Scientist: The target is a NUDIX hydrolase, or possibly one domain of it, from a Candidatus Saccharibacteria bacterium. Our binder is an 88-residue minibinder.

Target sequence: MATAARAIILQDNKILVMRRNKQSGDYYTLVGGRIQDGESPEEGLVREVKEETGLDVTSAQLVFTEEHRAPYNEQLIFLCEIIPREDVALQEYSEEAALNRHDFSIHEPLWVPVRAFSQLPFRTPQLQAAITKALSRGFPDNPIKL

Starting binder: GKFALALFIIELFAKNGLEFDPESRKLLDEFIDMQENGGEYSYEEWENMIEKLEQLLEQVAGYLSPEEVEEFRRRLEEEREELERLNQ

Here is the predicted structure of the unmutated complex.
């Protein structure tokens, strides 16, 4: 079993997403990725967010969990706070930046208005629906298994 | 990181003046998707992807140095071993 951590980051009525542009069409995910051996989920989340956006996460609250297919099955979704910053970019040392430089599978972090989030071609529709509901009604105090 | 093998293959092709045909490019695009979204794929789909990457190695091995072939093969074996470890 492998675990991934994903970040919900809100600022100025916008939500942070990762767009992946590929030949078959664009899709969107939350920023984040796999937790490495020896990392806590929070450590991995902070690392991934920094690499993918340049943002500094200051706190993380687990709000959703999702069970995907084995062996990469556990997904942990954190509502995060950041040191406020509007400009986001892949850090030059990131593997995503290297993929972009080779013109393979372009990755782009960006802010999307929260009112537009539900309409994105999001990779995981159940998570998208849960976030959309929480944007209007508030995020749970205790994590919800989706 | 999660794209290390994909980047290795892409950079290996570039270093040796090799181009990805449409089928091989599609294969790498899907592998990158799998590395980002691994839980959307079954163990069998992962095994199939590794097998396809092994076939890609066999297709291009004649254009690579012995050291490059060995390194490519070593990285594929590491991916297979990790997949097996995680599935236990």
């Amino acid at each position: 079993m492998a675990t991934a951590a994903r970040a919900i980051i809100l600022q100025d009525n916008k939500i942070l997403v990762m767009r992946r542009n590929k030949q078959s069409g664009d899709y969107y995910t939350l920023v984040g990725g796999r937790i490495q051996d020896g990392e806590s989920p929070e450590e991995g989340l902070v690392r991934e967010v920094k690499e993918e956006t340049g943002l500094d996460v200051t706190s993380a609250q687990l709000v959703f969990t999702e069970e995907h297919r084995a062996p990469y099955n556990e997904q942990l979704i954190f509502l995060c706070e950041i040191i406020p910053r509007e400009d986001v970019a892949l850090q030059e040392y990131s593997e995503e930046a290297a993929l972009n430089r080779h013109d393979f599978s372009i990755h782009e972090p960006l802010w999307v208005p929260v009112r537009a989030f539900s309409q994105l071609p999001f990779r995981t529709p159940q998570l998208q629906a849960a976030i959309t509901k929480a944007l209007s009604r508030g995020f749970p105090d205790n994590p919800i298994k989706l | 990181g999660k794209f290390a093998l994909a980047l290795f293959i892409i950079e290996l092709f570039a270093k040796n003046g090799l181009e990805f045909d449409p089928e091989s490019r599609k294969l790498l695009d899907e592998f990158i998707d799998m590395q980002e979204n691994g839980g959307e794929y079954s163990y069998e789909e992962w095994e199939n992807m590794i097998e396809k990457l092994e076939q890609l190695l066999e297709q291009v091995a004649g254009y690579l140095s012995p050291e490059e072939v060995e390194e490519f093969r070593r990285r594929l074996e590491e991916e297979r071993e990790e997949l097996e470890r995680l599935n236990q």

What is the site like?

Colleague: It includes acidic Glu48, Glu52, Glu95 and Glu96, basic Arg6, Arg20, Arg69 and Arg123, and nonpolar surfaces around Leu99, Phe104, Pro71 and Tyr72. All structures and outcomes here are computed, not measured. Each round is compared with the template, the best design so far.

Scientist: What does p.Tyr43Phe do, in binder helix 3?

Colleague: Predicted affinity is about the same. Tyrosine only grazes target Ala70 and Pro71, and phenylalanine grazes Ala70, so the hydroxyl seems dispensable. The template stays.

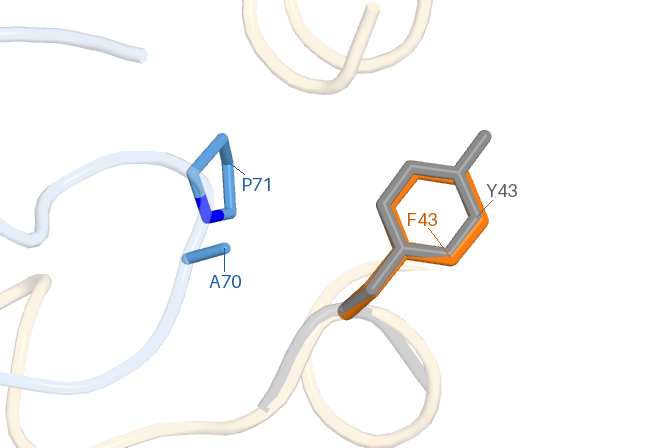
The p.Tyr43Phe site beside target Ala70 and Pro71, with the old side chain gray, the new one orange and target residues blue. Throughout, dashed lines are the polar contacts of just the one model drawn; the text counts only contacts that most of the models share.

Scientist: And p.Leu86Val, in helix 4?

Colleague: Predicted affinity holds level, so leucine stays. Valine stops packing against target Met1 but preserves their backbone hydrogen bond and still meets target Ala2, Pro71 and Tyr72, which apparently suffices.

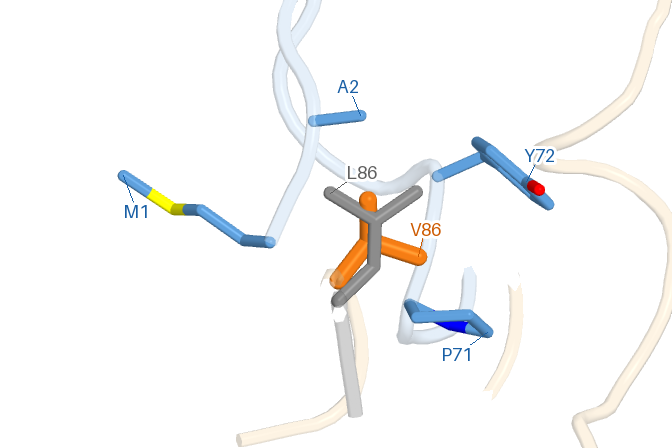
The p.Leu86Val site with target Met1, Ala2, Pro71 and Tyr72.

Scientist: What about p.Leu7Arg, p.Asn37Trp and p.Leu86Trp together?

Colleague: Predicted affinity falls sharply. Binder Arg7 adds a salt bridge to target Glu95. However, binder Trp37 trades a hydrogen bond to target Tyr27 for packing on Arg6 and Thr29, and binder Trp86 loses target Met1, Ala2 and Tyr72. The bulky rings may fit poorly, but no single mutation can be blamed.

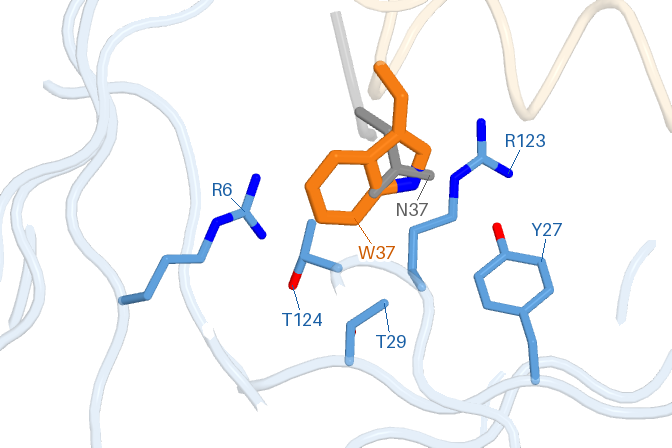
The p.Asn37Trp site with target Arg6, Tyr27, Thr29 and Arg123.

Scientist: How does the loop mutation p.Glu40Asn fare?

Colleague: It is computed to be unfavorable. The glutamate forms a salt bridge with target Arg123, and its backbone hydrogen-bonds to target Arg69. Shorter, neutral asparagine loses both, suggesting that this basic patch prefers an acid with reach.

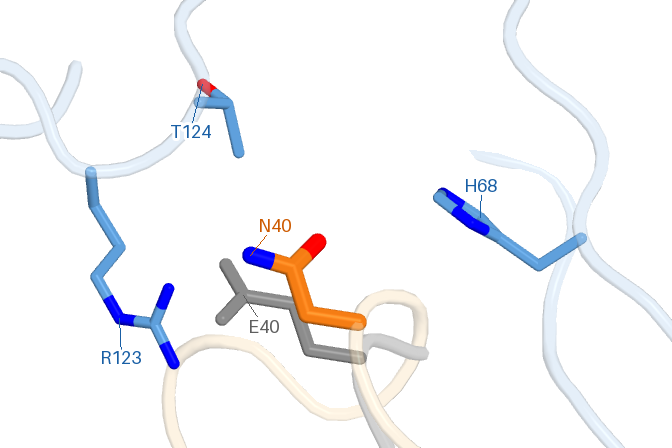
The p.Glu40Asn site with target His68, Arg123 and Thr124.

Scientist: Suppose helix 2 takes p.Ile32Phe, p.Asp33Ser and p.Glu36Asp.

Colleague: Predicted affinity is much lower. Binder Phe32 stays against target Leu99 and Phe104 but leaves Arg20. Binder Ser33 gives up salt bridges to target Arg20 and Lys22, while binder Asp36 moves its bridge from target Arg6 to Arg20. Weaker charge pairing could contribute, though the effects are entangled.

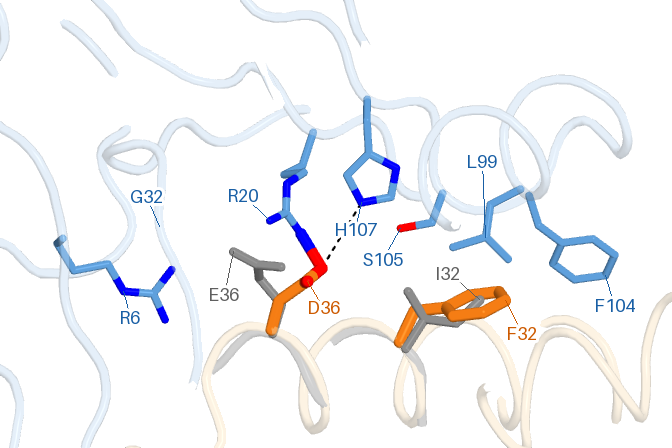
The p.Ile32Phe and p.Glu36Asp sites with target Arg6, Arg20, Leu99 and Phe104.

Scientist: And p.Ile10Ser, p.Leu28Glu and p.Ile32Trp, across helices 1 and 2?

Colleague: The set is computed to be strongly unfavorable, and no reliable binding arrangement emerges. All three original side chains pack around target Phe104. Shrinking one, charging another and enlarging the third plausibly spoils that hydrophobic cluster.

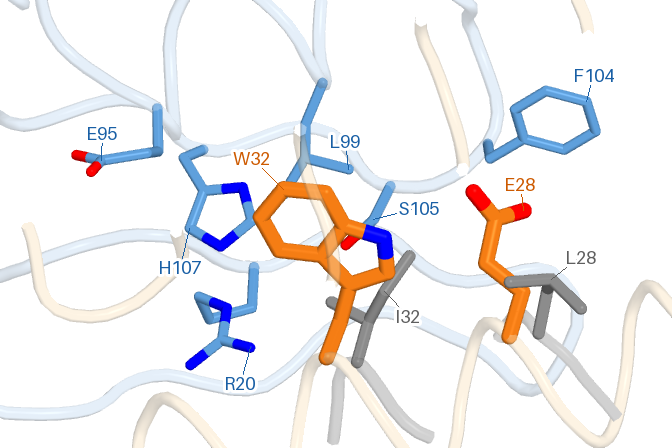
The p.Ile32Trp and p.Leu28Glu sites with target Arg20, Leu99 and Phe104.

Scientist: What comes of p.Phe3Gln, p.Arg25Trp and p.Asp33Trp?

Colleague: Predicted affinity falls a long way. Binder Gln3 no longer packs against target Glu96, binder Trp25 loses the hydrogen bond to target Asp103's backbone, and binder Trp33 cannot form salt bridges with target Arg20 and Lys22. The tryptophans' new packing apparently fails to compensate for the combined losses.

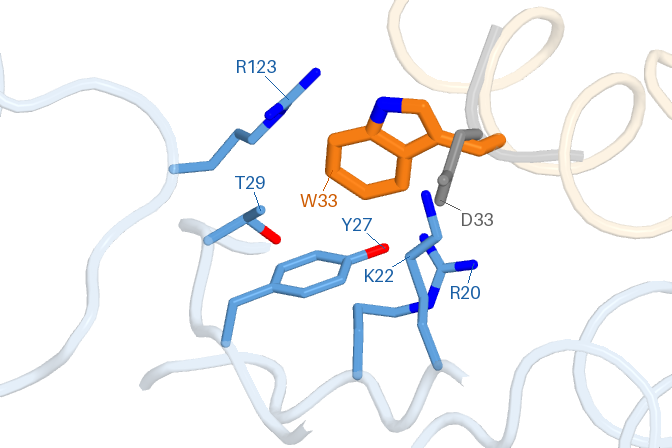
The p.Asp33Trp site with target Arg20, Lys22, Tyr27, Thr29 and Arg123.

Scientist: What about p.Leu7Asn alone, in helix 1?

Colleague: Predicted affinity is lower. Leucine lies against target Glu95, Ala98 and Leu99. Asparagine gains a hydrogen bond to Glu95's backbone but packs only on Leu99, so nonpolar coverage seems worth more here.

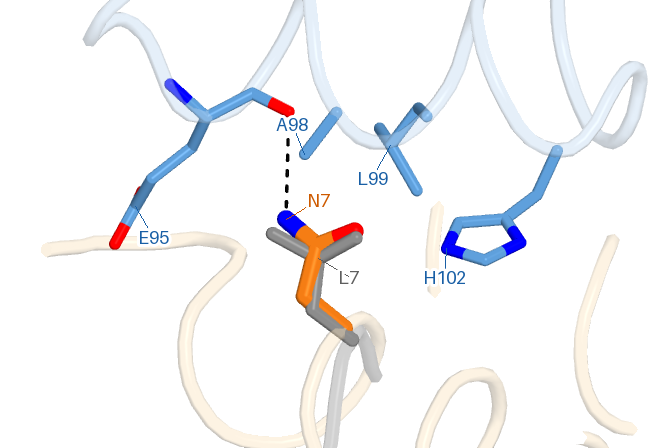
The p.Leu7Asn site with target Glu95, Ala98 and Leu99.

Scientist: And p.Leu7Asp with p.Gln35Asp and p.Trp46Val?

Colleague: Predicted affinity falls steeply, and the model cannot place the binder with confidence. In the template, binder Gln35 hydrogen-bonds to target Arg34 and binder Trp46 rests on target Tyr72. Disturbing these could matter, as could putting binder Asp7 beside the like charge of target Glu95.

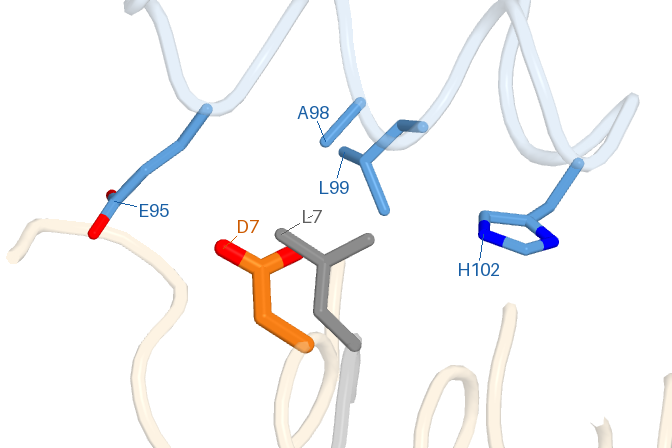
The p.Leu7Asp site with target Glu95, Ala98 and Leu99.

Scientist: What does p.Lys2Arg do, in the N-terminal loop?

Colleague: Predicted affinity rises, and this becomes the template. Like lysine, arginine bridges to target Glu48, Glu52 and Glu96 and hydrogen-bonds to Gly32's backbone, despite the positive Arg6 nearby. It also packs against target Arg34, although that contact is inconsistent. Its broad guanidinium group may engage the clustered acids better.

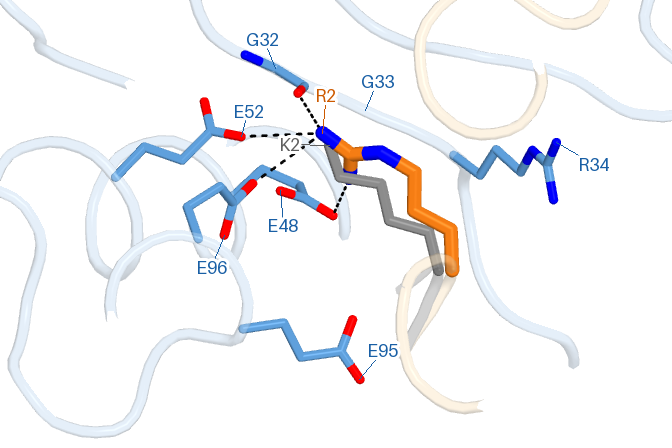
The p.Lys2Arg site with target Gly32, Arg34, Glu48, Glu52 and Glu96.

Scientist: Then p.Arg2Leu?

Colleague: Predicted affinity is far lower, with no trustworthy model of the complex. Leucine cannot make arginine's salt bridges, which presumably leaves the target's acidic cluster without a partner. Arginine stays.

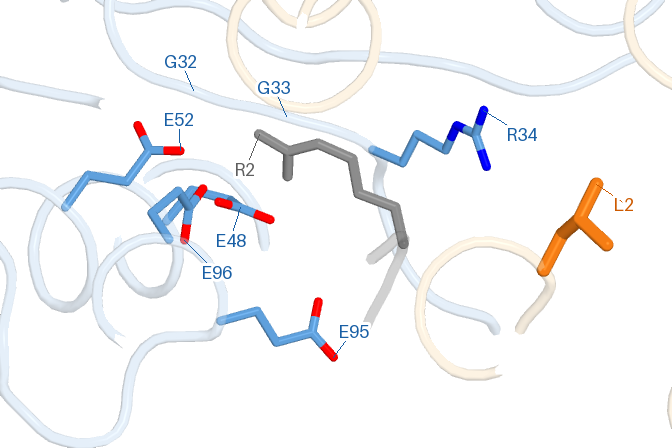
The p.Arg2Leu variant laid onto the earlier design's pose, with target Glu48, Glu52 and Glu96.

Scientist: How about p.Gly38Ala, p.Ser42Gly and p.Phe72Trp?

Colleague: The combination is computed to be favorable, and all three enter the template. Binder Ala38 packs against target Tyr72, which glycine merely brushed. Binder Gly42 only skims the target's Arg69 loop, and position 72, in binder helix 4, has no steady target contact with either ring. Elsewhere, binder Trp46 gains packing on target Pro71, and binder Glu36 replaces Asp33 in bridging to target Arg20. A snugger fit is plausible, but credit cannot be divided.

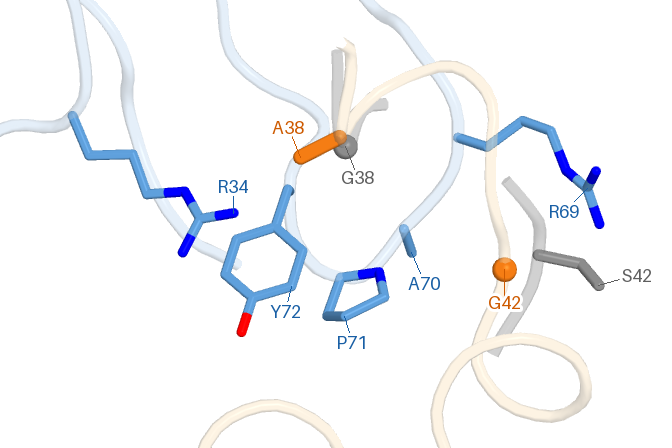
The p.Ser42Gly and p.Gly38Ala sites with target Arg69, Ala70, Pro71 and Tyr72.

Scientist: And p.Lys26Gln, in helix 2?

Colleague: It is computed to be roughly neutral. Neither side chain touches the target consistently, which probably explains it. The template keeps lysine.

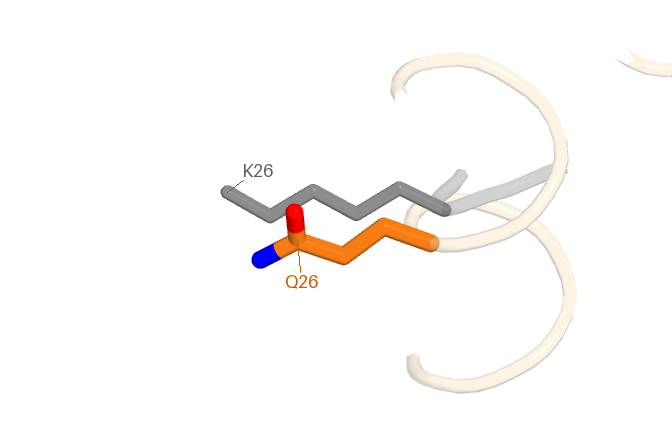
The p.Lys26Gln site, with no target residue close enough to draw.

Scientist: What happens with p.Glu36Phe, on that same helix?

Colleague: Predicted affinity falls. Phenylalanine packs against target Arg20, Tyr27 and His107 but forfeits glutamate's salt bridge to Arg20. Although binder Asp33 picks up that bridge, binder Arg2 loses its own to target Glu48. An acid seems to suit this spot better than a ring.

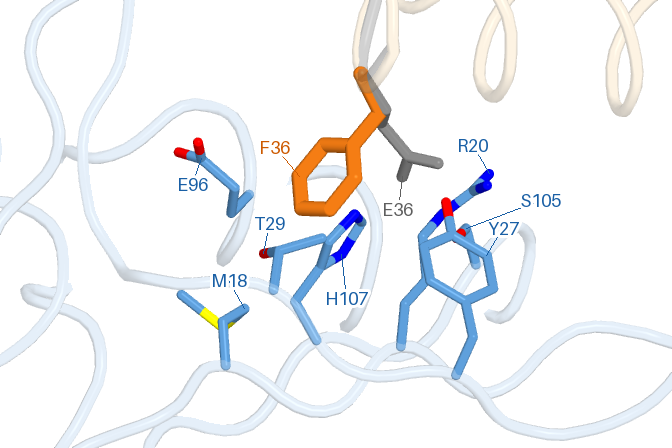
The p.Glu36Phe site with target Arg20, Tyr27 and His107.

Scientist: What about p.Phe3Tyr, near the N-terminus?

Colleague: Predicted affinity is essentially unchanged, so phenylalanine remains. Either ring lies against target Glu95, Glu96 and Leu99, and the backbone hydrogen bond to Glu95 persists. The hydroxyl adds no evident interaction.

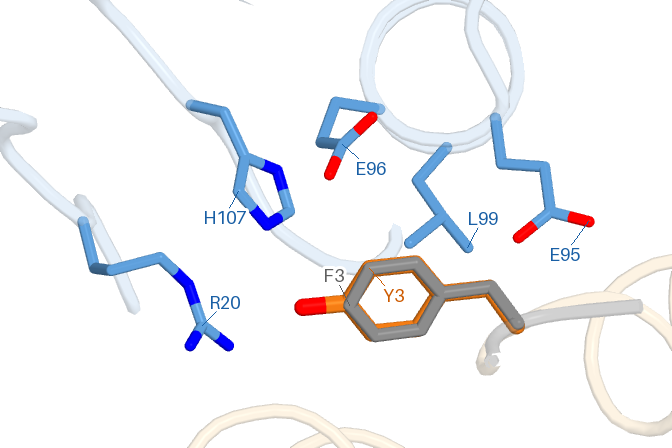
The p.Phe3Tyr site with target Glu95, Glu96 and Leu99.

Scientist: And p.Arg2Gln, p.Tyr43Glu and p.Leu86Ile together?

Colleague: Predicted affinity is lower. Binder Gln2 loses the salt bridges to the target's acidic cluster, binder Glu43 only grazes target Ala70 and Pro71, where this template's tyrosine packs, and binder Ile86 lets go of target Met1 and Ala2. The missing positive charge echoes p.Arg2Leu, but all three may contribute.

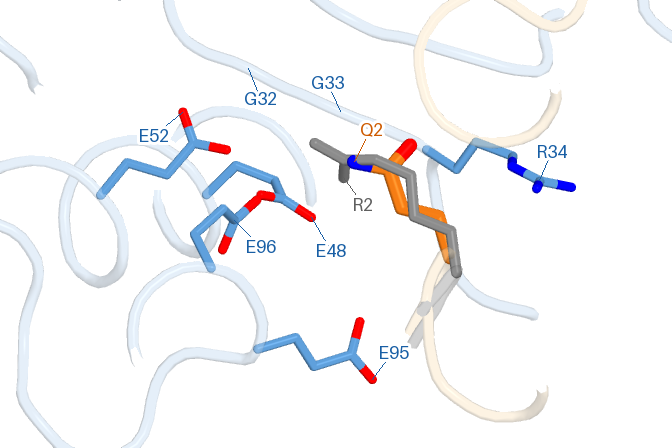
The p.Arg2Gln site with target Arg34, Glu48, Glu52 and Glu96.

Scientist: Which design is best overall?

Colleague: The one carrying p.Lys2Arg, p.Gly38Ala, p.Ser42Gly and p.Phe72Trp. Its predicted affinity is much higher than the starting binder's, and its interface is confidently modelled.

Final binder: GRFALALFIIELFAKNGLEFDPESRKLLDEFIDMQENAGEYGYEEWENMIEKLEQLLEQVAGYLSPEEVEEWRRRLEEEREELERLNQ

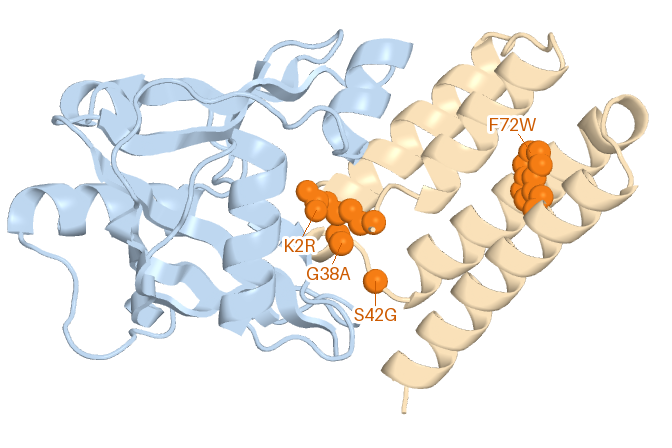
The final complex, with the target pale blue, the binder pale orange and side chains that differ from the start as orange spheres.

Scientist: So what does this target want from a binder?

Colleague: The predictions favor a positive charge at binder position 2, preferably arginine, facing target Glu48, Glu52 and Glu96, with the neighboring backbone hydrogen-bonded to target Glu95. They favor glutamates at binder positions 36 and 40, opposite target Arg20 and Arg123.

They also favor nonpolar coverage: an aromatic ring at binder position 3 and leucine at 7 over target Leu99, and leucine or valine at 86 against target Pro71 and Tyr72. Binder Ile10, Leu28 and Ile32 around target Phe104, and binder Ala38 and Trp46 by target Tyr72, look worth keeping, though they are changed only in combinations.

The predictions argue against removing those charges, putting polar residues on the nonpolar patches, or swapping the binder's salt bridges for bulky rings.